Shaping a nanobody against a SnoaL-like domain

How does a binder grip a surface where oily side chains sit beside polar backbone groups? It has to cover the former while replacing the hydrogen bonds that the latter would make with water. That is the problem this nanobody faces on a SnoaL-like domain-containing protein from Actinomycetes. Nothing here is measured: every structure and outcome is computed.

Target sequence: MDEKSVTELVGRYIAIWNESDDRARRALLDDVFTPGATYVDPNTAAEGAPAIDRYIAAAQRNFGGMSFTFGEVLTHHDAVHFAWQVGPAGGAPVVGGFDVAWLDGGRIARLYGFFTGC

Starting nanobody: QVQLVESGGGLVQPGGSLRLSCAASGRTFSSPNIFSIAWFRQAPGQGLEAVATIFRRSGSTYYADSVKGRFTISRDNSKNTLYLQMNSLRAEDTAVYYCAALDIRLLRLAYWGQGTLVTVSS

Computed backbone of the complex, before any changes:
Amino acid sequence: MDEKSVTELVGRYIAIWNESDDRARRALLDDVFTPGATYVDPNTAAEGAPAIDRYIAAAQRNFGGMSFTFGEVLTHHDAVHFAWQVGPAGGAPVVGGFDVAWLDGGRIARLYGFFTGC
Amino acid sequence: QVQLVESGGGLVQPGGSLRLSCAASGRTFSSPNIFSIAWFRQAPGQGLEAVATIFRRSGSTYYADSVKGRFTISRDNSKNTLYLQMNSLRAEDTAVYYCAALDIRLLRLAYWGQGTLVTVSS
Repeated sequence: MDEKSVTELVGRYIAIWNESDDRARRALLDDVFTPGATYVDPNTAAEGAPAIDRYIAAAQRNFGGMSFTFGEVLTHHDAVHFAWQVGPAGGAPVVGGFDVAWLDGGRIARLYGFFTGC
Repeated sequence: QVQLVESGGGLVQPGGSLRLSCAASGRTFSSPNIFSIAWFRQAPGQGLEAVATIFRRSGSTYYADSVKGRFTISRDNSKNTLYLQMNSLRAEDTAVYYCAALDIRLLRLAYWGQGTLVTVSS
């Protein structure tokens, strides 16, 4: 995938985290992730869309009123790195880090989140 | 049990300075469960604004646009204390200021102080 297409994919991934409607969130997730995708961060290791969706829904309950944004996207071959932040709009972020992902067929097959700060 | 107590608020003229402190119980600000520590403020009739954050592991600091260049967040881990140095104060900085800590296991701002009032007025 070219850099523009990968950046658009990262944008759709971040949109999952900002989508509070259960049906819309799941539809975005199915578009972004491969069916057998894995998602790993310090708090979970989830496999498959239902497990990933349940984790995101639970995390959203903890981050009500905050928004997810992303920063620089780096990509080569099927590897992707992007920075992200969470916090109230216009204020200092309170969570941040980066993800590394592996793509398969233009979707995320594996994603590893690291909570490092901004 | 985590407890946070703010101090250092008061009345100050525009252009003045104040230093806020947030004392934490135990070793809260060096605990691996604490991901970030932040100052929030709430002006009368307004919502909470995240003013400044320090990330525990990296020590990196971030600020709201409204305070960049005027406020500095810092910590002293040996005293388990967070600071906010506020310079060039303006009337719009009038607010109750809160210290808060994000627990990484809970993924939320789990610990809040009672607040300290800062009034900027001539």

Numbering is sequential along each chain and follows no antibody scheme. Each step makes one or more swaps in the baseline, the best nanobody so far.

1. Is F35H bad news for binding, given that Phe35 in the binder's CDR1 loop rests against target Val95, Phe115, Thr116 and Gly117? No, good news: predicted binding rises, and the swap enters the baseline. His35 keeps the Val95 and Phe115 contacts and hydrogen-bonds to the target's Gly96 backbone. A polar ring probably suits this mix of greasy side chains and available backbone.

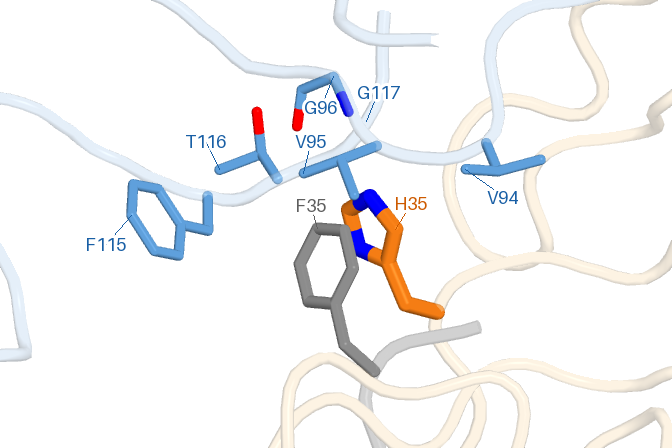
F35H near target Val95, Gly96 and Phe115, with the old side chain gray, the new one orange and target residues blue. In every panel, a dashed line is a polar contact in that particular model; some don't hold up in repeat predictions, and the text doesn't count them.

2. Thr53 in CDR2 touches target Pro93 and hydrogen-bonds to its backbone. Does T53Y hurt binding? Yes, predicted binding suffers badly, so the baseline stands. The variant has no reliable modelled pose. Tyrosine is probably too long to put its hydroxyl where threonine does.

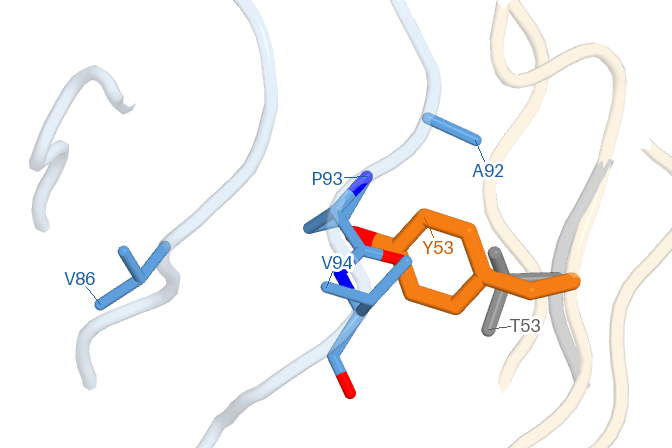
T53Y overlaid on the baseline pose, near target Pro93 and Val94.

3. Phe55 in CDR2 lies across target Pro93 to Gly96, plus Gly117. How does predicted affinity change with F55S? It falls steeply, and the swap is dropped. No trustworthy pose emerges, but small, polar serine presumably cannot cover the surface that the ring buries.

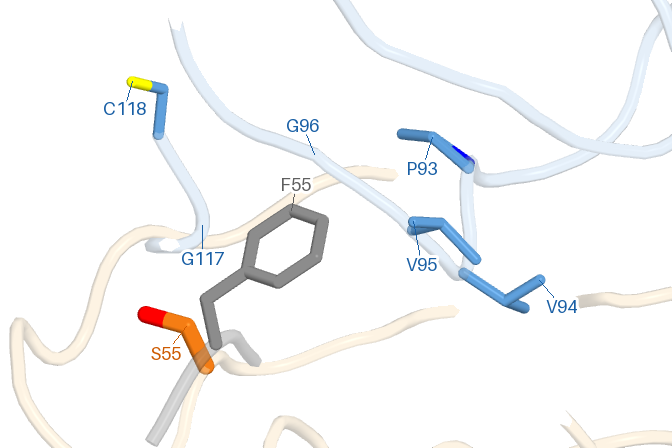
F55S overlaid on the baseline pose, near target Val94, Val95 and Gly117.

4. Might F55D/Y62K make a weaker binder? It replaces that same ring along with CDR2's Tyr62, which touches target Pro93 and Cys118 and bonds to the latter's backbone. Yes, the prediction is far weaker, and neither swap stays. The pose is uncertain. Burying charges on this largely nonpolar patch is probably costly, though the two effects cannot be separated.

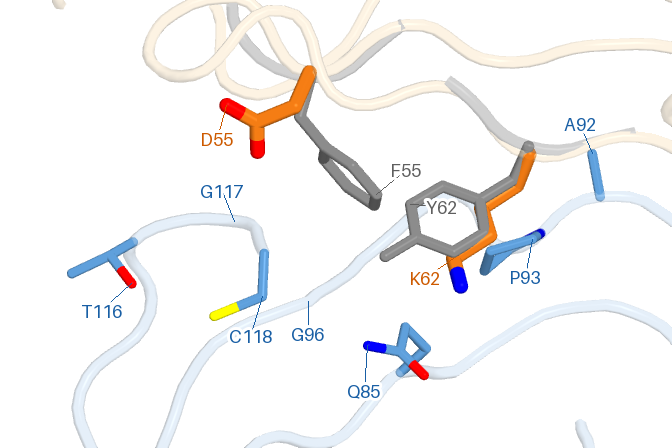
F55D/Y62K overlaid on the baseline pose, near target Pro93 and Cys118.

5. Leu106 and Arg108 in CDR3 make no consistent contact with the target. Is L106G/R108W bad news? No, predicted binding improves, and both swaps join the baseline. Gly106 only grazes target Asn43, while Trp108 nestles among target Trp17, Ala59, Phe63, Phe68, Val95 and Phe115 and hydrogen-bonds to Tyr55. Binder Arg105 also reaches target Pro42. Filling an aromatic pocket is a plausible reason, though glycine may also help the loop bend into place.

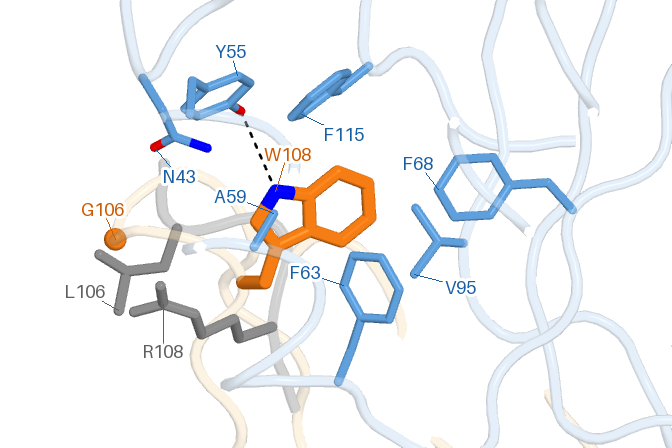
L106G/R108W near target Tyr55, Phe63 and Phe115, with the old binder overlaid on the new pose.

6. Does L109F hurt binding, when CDR3's Leu109 has no regular partner on the target? Yes, predicted binding declines, so leucine stays. Phe109 finds no partner either, while binder Ile104 loses its hold on target Asn43 and Val95, and binder Arg105 leaves target Pro42. The larger ring may nudge the loop out of position.

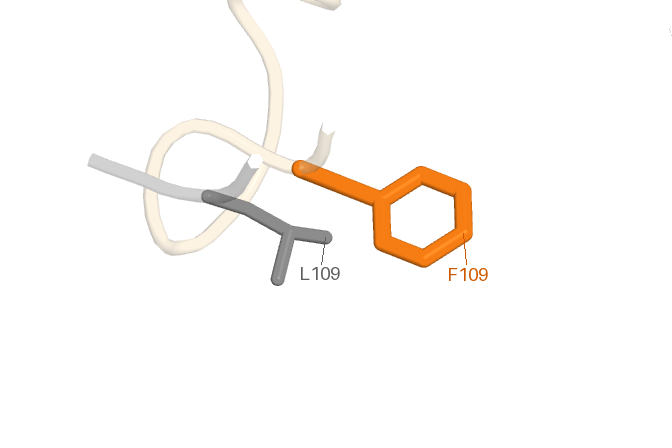
L109F, with no target residue near enough to draw.

7. Binder Ala38 in CDR1 just brushes target Val94, while Phe55 covers target Pro93 to Val95, Gly117 and Cys118. What does A38W/F55L do to predicted affinity? It drops sharply, and the pair is discarded. With no dependable pose to inspect, crowding by tryptophan and loss of the flat phenyl ring are both possible causes.

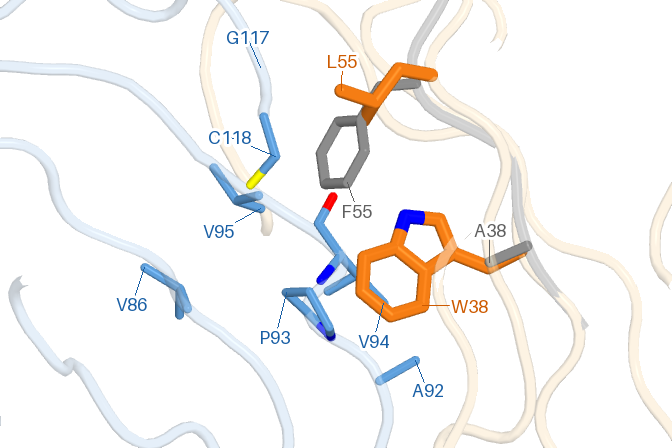
A38W/F55L overlaid on the baseline pose, near target Pro93, Val94 and Val95.

8. Ala110 in CDR3 has no lasting target contact. Would A110L weaken the binder? It is predicted to be stronger, in fact, and the swap is carried forward. Leu110 only skims target Val94, but binder Leu102, Ile104 and Trp108 pick up target Val95, Pro42 and Val86, respectively, as Ile104 leaves Val95. Leucine's own contact explains little, so the benefit may come from resettling the loop.

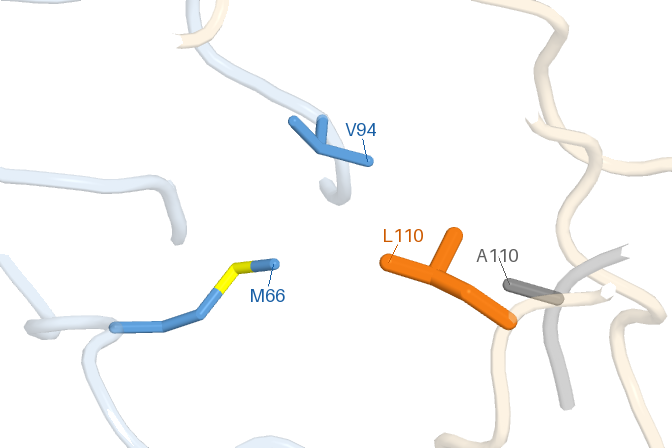
A110L near target Met66 and Val94.

9. Is Y62M bad news, given that binder Tyr62 leans on target Pro93 and Cys118 and bonds to the Cys118 backbone? The news is neutral: predicted binding is about the same, and the baseline keeps tyrosine. Met62 touches both residues, and binder Ser60 now bonds to that backbone, perhaps making up for the missing hydroxyl.

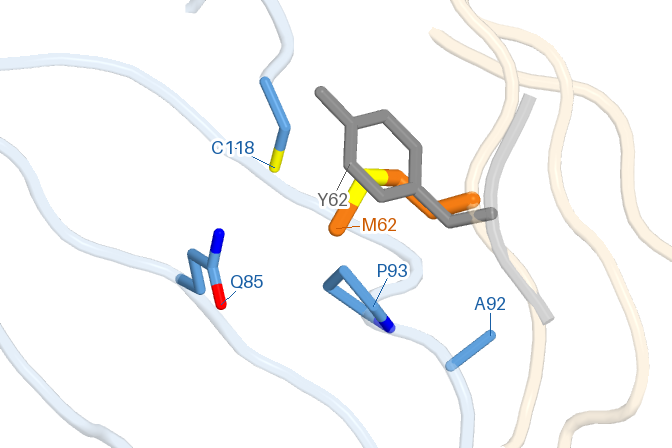
Y62M near target Pro93 and Cys118.

10. Binder His35 sits against target Val95 and Phe115 and bonds to the Gly96 backbone. Does H35N hurt? Yes, predicted binding is much poorer, and histidine stays. Asn35 bonds to the backbones of both Gly96 and Phe115 but loses the ring's packing. Hydrogen bonds alone appear insufficient here.

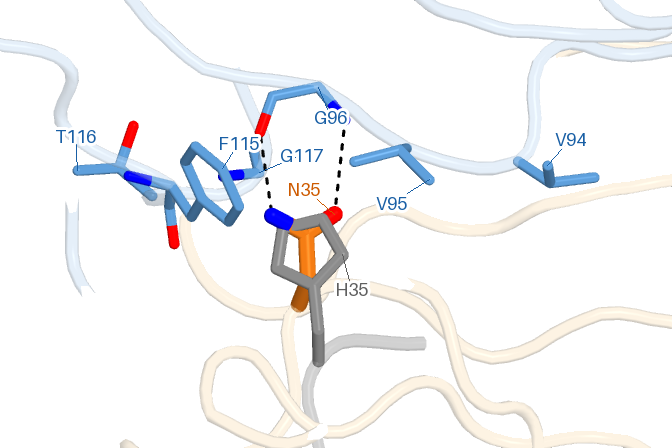
H35N near target Val95, Gly96 and Phe115.

11. Binder Ser36 in CDR1 and Tyr62 bond to the target backbone at Val94 and Cys118, respectively. How does predicted affinity respond to S36Y/Y62F? It plunges, and both swaps are left behind. Tyr36 makes no stable contact, Phe62 merely grazes target Ala92 and Pro93, and binder His35 loses its bond to target Gly96. Since position 62 tolerates methionine, the bulk at 36 is the likelier cause, although it is not tested alone.

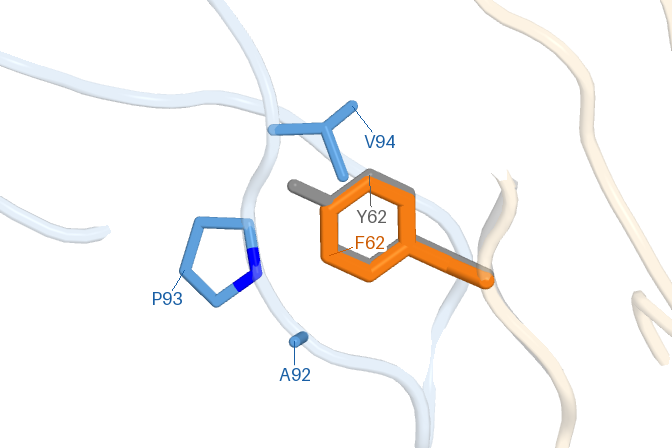
Y62F near target Ala92, Pro93 and Val94, with the old binder overlaid on the new pose.

12. Might T53F, which replaces the threonine bonded to target Pro93, give a weaker binder? Yes, a far weaker one in the prediction, so the baseline holds. Phe53 touches target Pro93 and Val94 without the hydrogen bond, and binder His35 and Ala50 lose their bonds to target Gly96 and Ala92. As with tyrosine, a large ring seems to disturb a close fit.

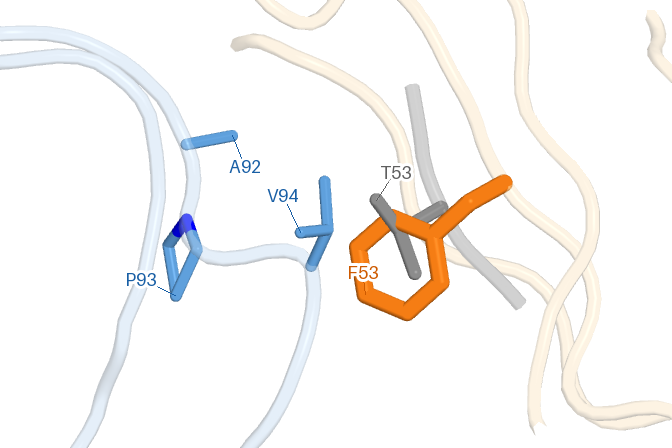
T53F near target Ala92, Pro93 and Val94.

13. Binder Phe55 spans the target's Pro93 to Val95 stretch and its C-terminal end, and Arg105 meets target Pro42. Is F55L/R105M bad news? Yes, predicted binding suffers greatly, and neither swap is kept. Leu55 and Met105 make only glancing contact with target Thr116 and Asn43, respectively, and bonds to target Gly96 and Cys118 disappear. This fits a need for the ring at 55, though R105M may contribute.

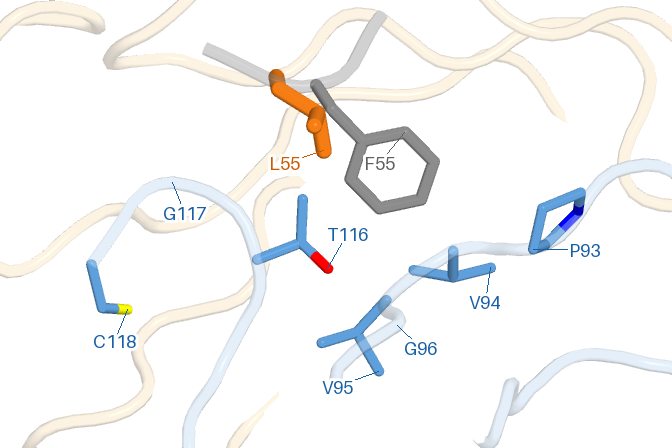
F55L near target Val94, Val95 and Thr116.

14. Does H35N/T53I hurt binding, given that the old side chains bond to the target backbone at Gly96 and Pro93? Yes, severely by prediction, and the baseline is unchanged. Asn35 scarcely reaches target Gly117, Ile53 rests on target Val94, and both bonds are gone. Isoleucine's lack of a hydroxyl may matter, but H35N is already very costly alone.

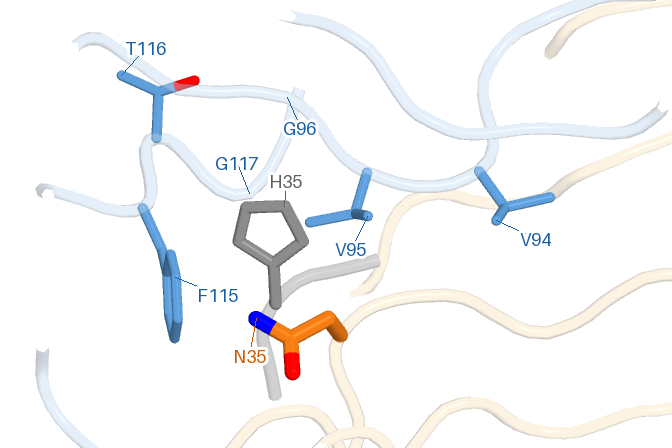
H35N near target Val95, Gly96 and Gly117.

15. Ser58 in CDR2 lightly brushes target Cys118. What happens to predicted affinity with S58G? It holds roughly steady, and the swap is not adopted. Gly58 has no persistent contact, suggesting that this fringe position contributes little.

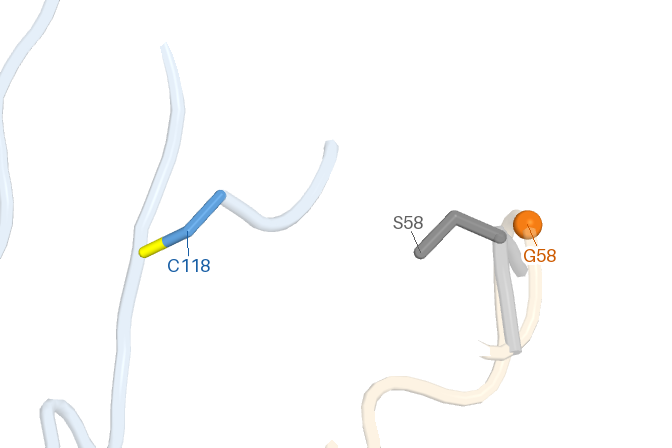
S58G near target Cys118.

16. Binder Ile104 touches target Pro42 and Phe115 and bonds through its backbone to Asn43, while Trp108 fills the aromatic pocket. Would I104A/W108T weaken the binder? Yes, it is predicted to be far weaker, and the pair is rejected. Ala104 hardly reaches Phe115, and Thr108 makes no sustained contact. The smaller side chains probably leave hydrophobic surface uncovered, with each one's share unknown.

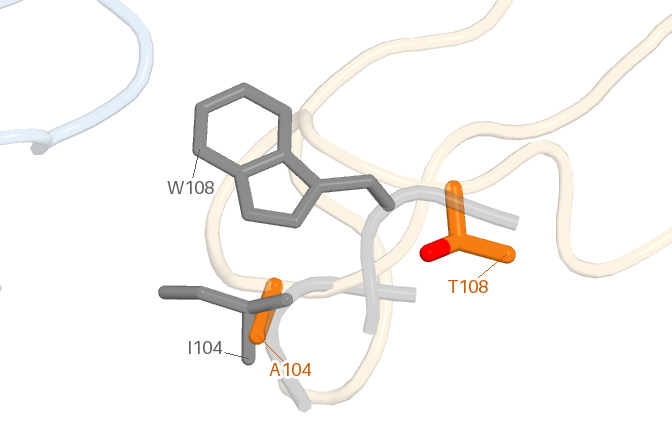
I104A/W108T, with the old binder overlaid on the new pose and no target residue near enough to draw.

17. Is Y62V bad news, with binder Tyr62 touching target Pro93 and bonding to Cys118? No, predicted binding is essentially unchanged, and tyrosine remains. Val62 keeps only the Pro93 contact, which suggests that this position's link to Cys118 is dispensable.

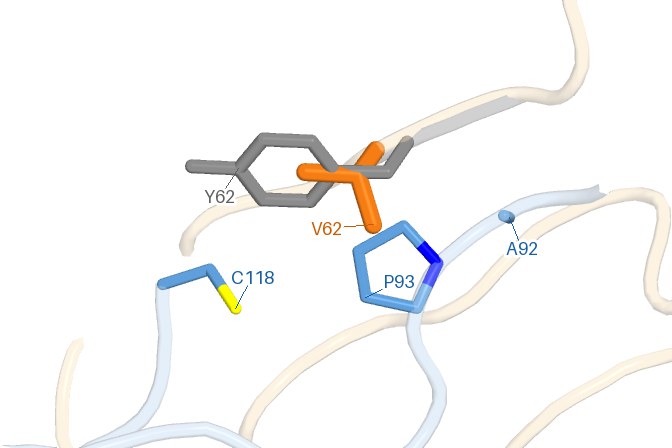
Y62V near target Ala92, Pro93 and Cys118.

Which design comes out best? The baseline from step 8, carrying F35H/L106G/R108W/A110L, is predicted to bind far better than the starting nanobody, and its interface is modelled with confidence.

Final sequence: QVQLVESGGGLVQPGGSLRLSCAASGRTFSSPNIHSIAWFRQAPGQGLEAVATIFRRSGSTYYADSVKGRFTISRDNSKNTLYLQMNSLRAEDTAVYYCAALDIRGLWLLYWGQGTLVTVSS

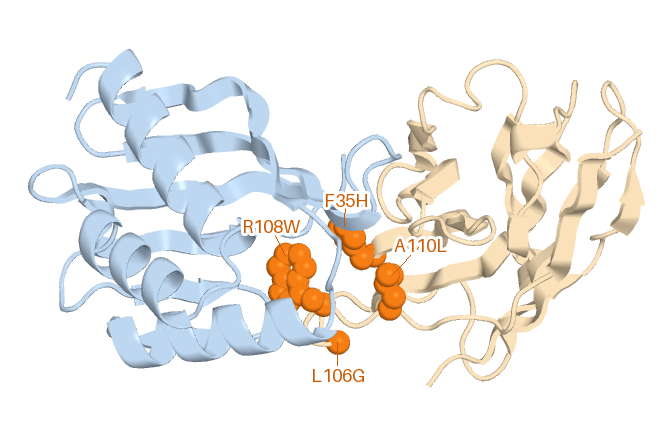
The final complex, with the target pale blue, the binder pale orange and side chains that differ from the start as orange spheres.

What does this target want from a binder? Along target Ala92 to Gly96, the predictions favor close packing combined with hydrogen bonds to the backbone. On the binder, that means histidine's polar ring at 35, a broad aromatic face at 55, and small hydroxyl-bearing side chains at 53 and probably 36, supported by framework Phe40 and Ala50.

In CDR3, they favor tryptophan at 108 for the aromatic pocket, paired with glycine at 106, and a sizeable hydrophobic residue at 104, although none of these is tested alone. Leucine at 110 seems to help indirectly. Binder position 58 tolerates glycine, and 62 accepts methionine or valine.

The predictions argue against bulky rings at 53, 109 and possibly 36 and 38, against trading the rings at 35 or 55 for small polar groups, and against shrinking 104 and 108 together.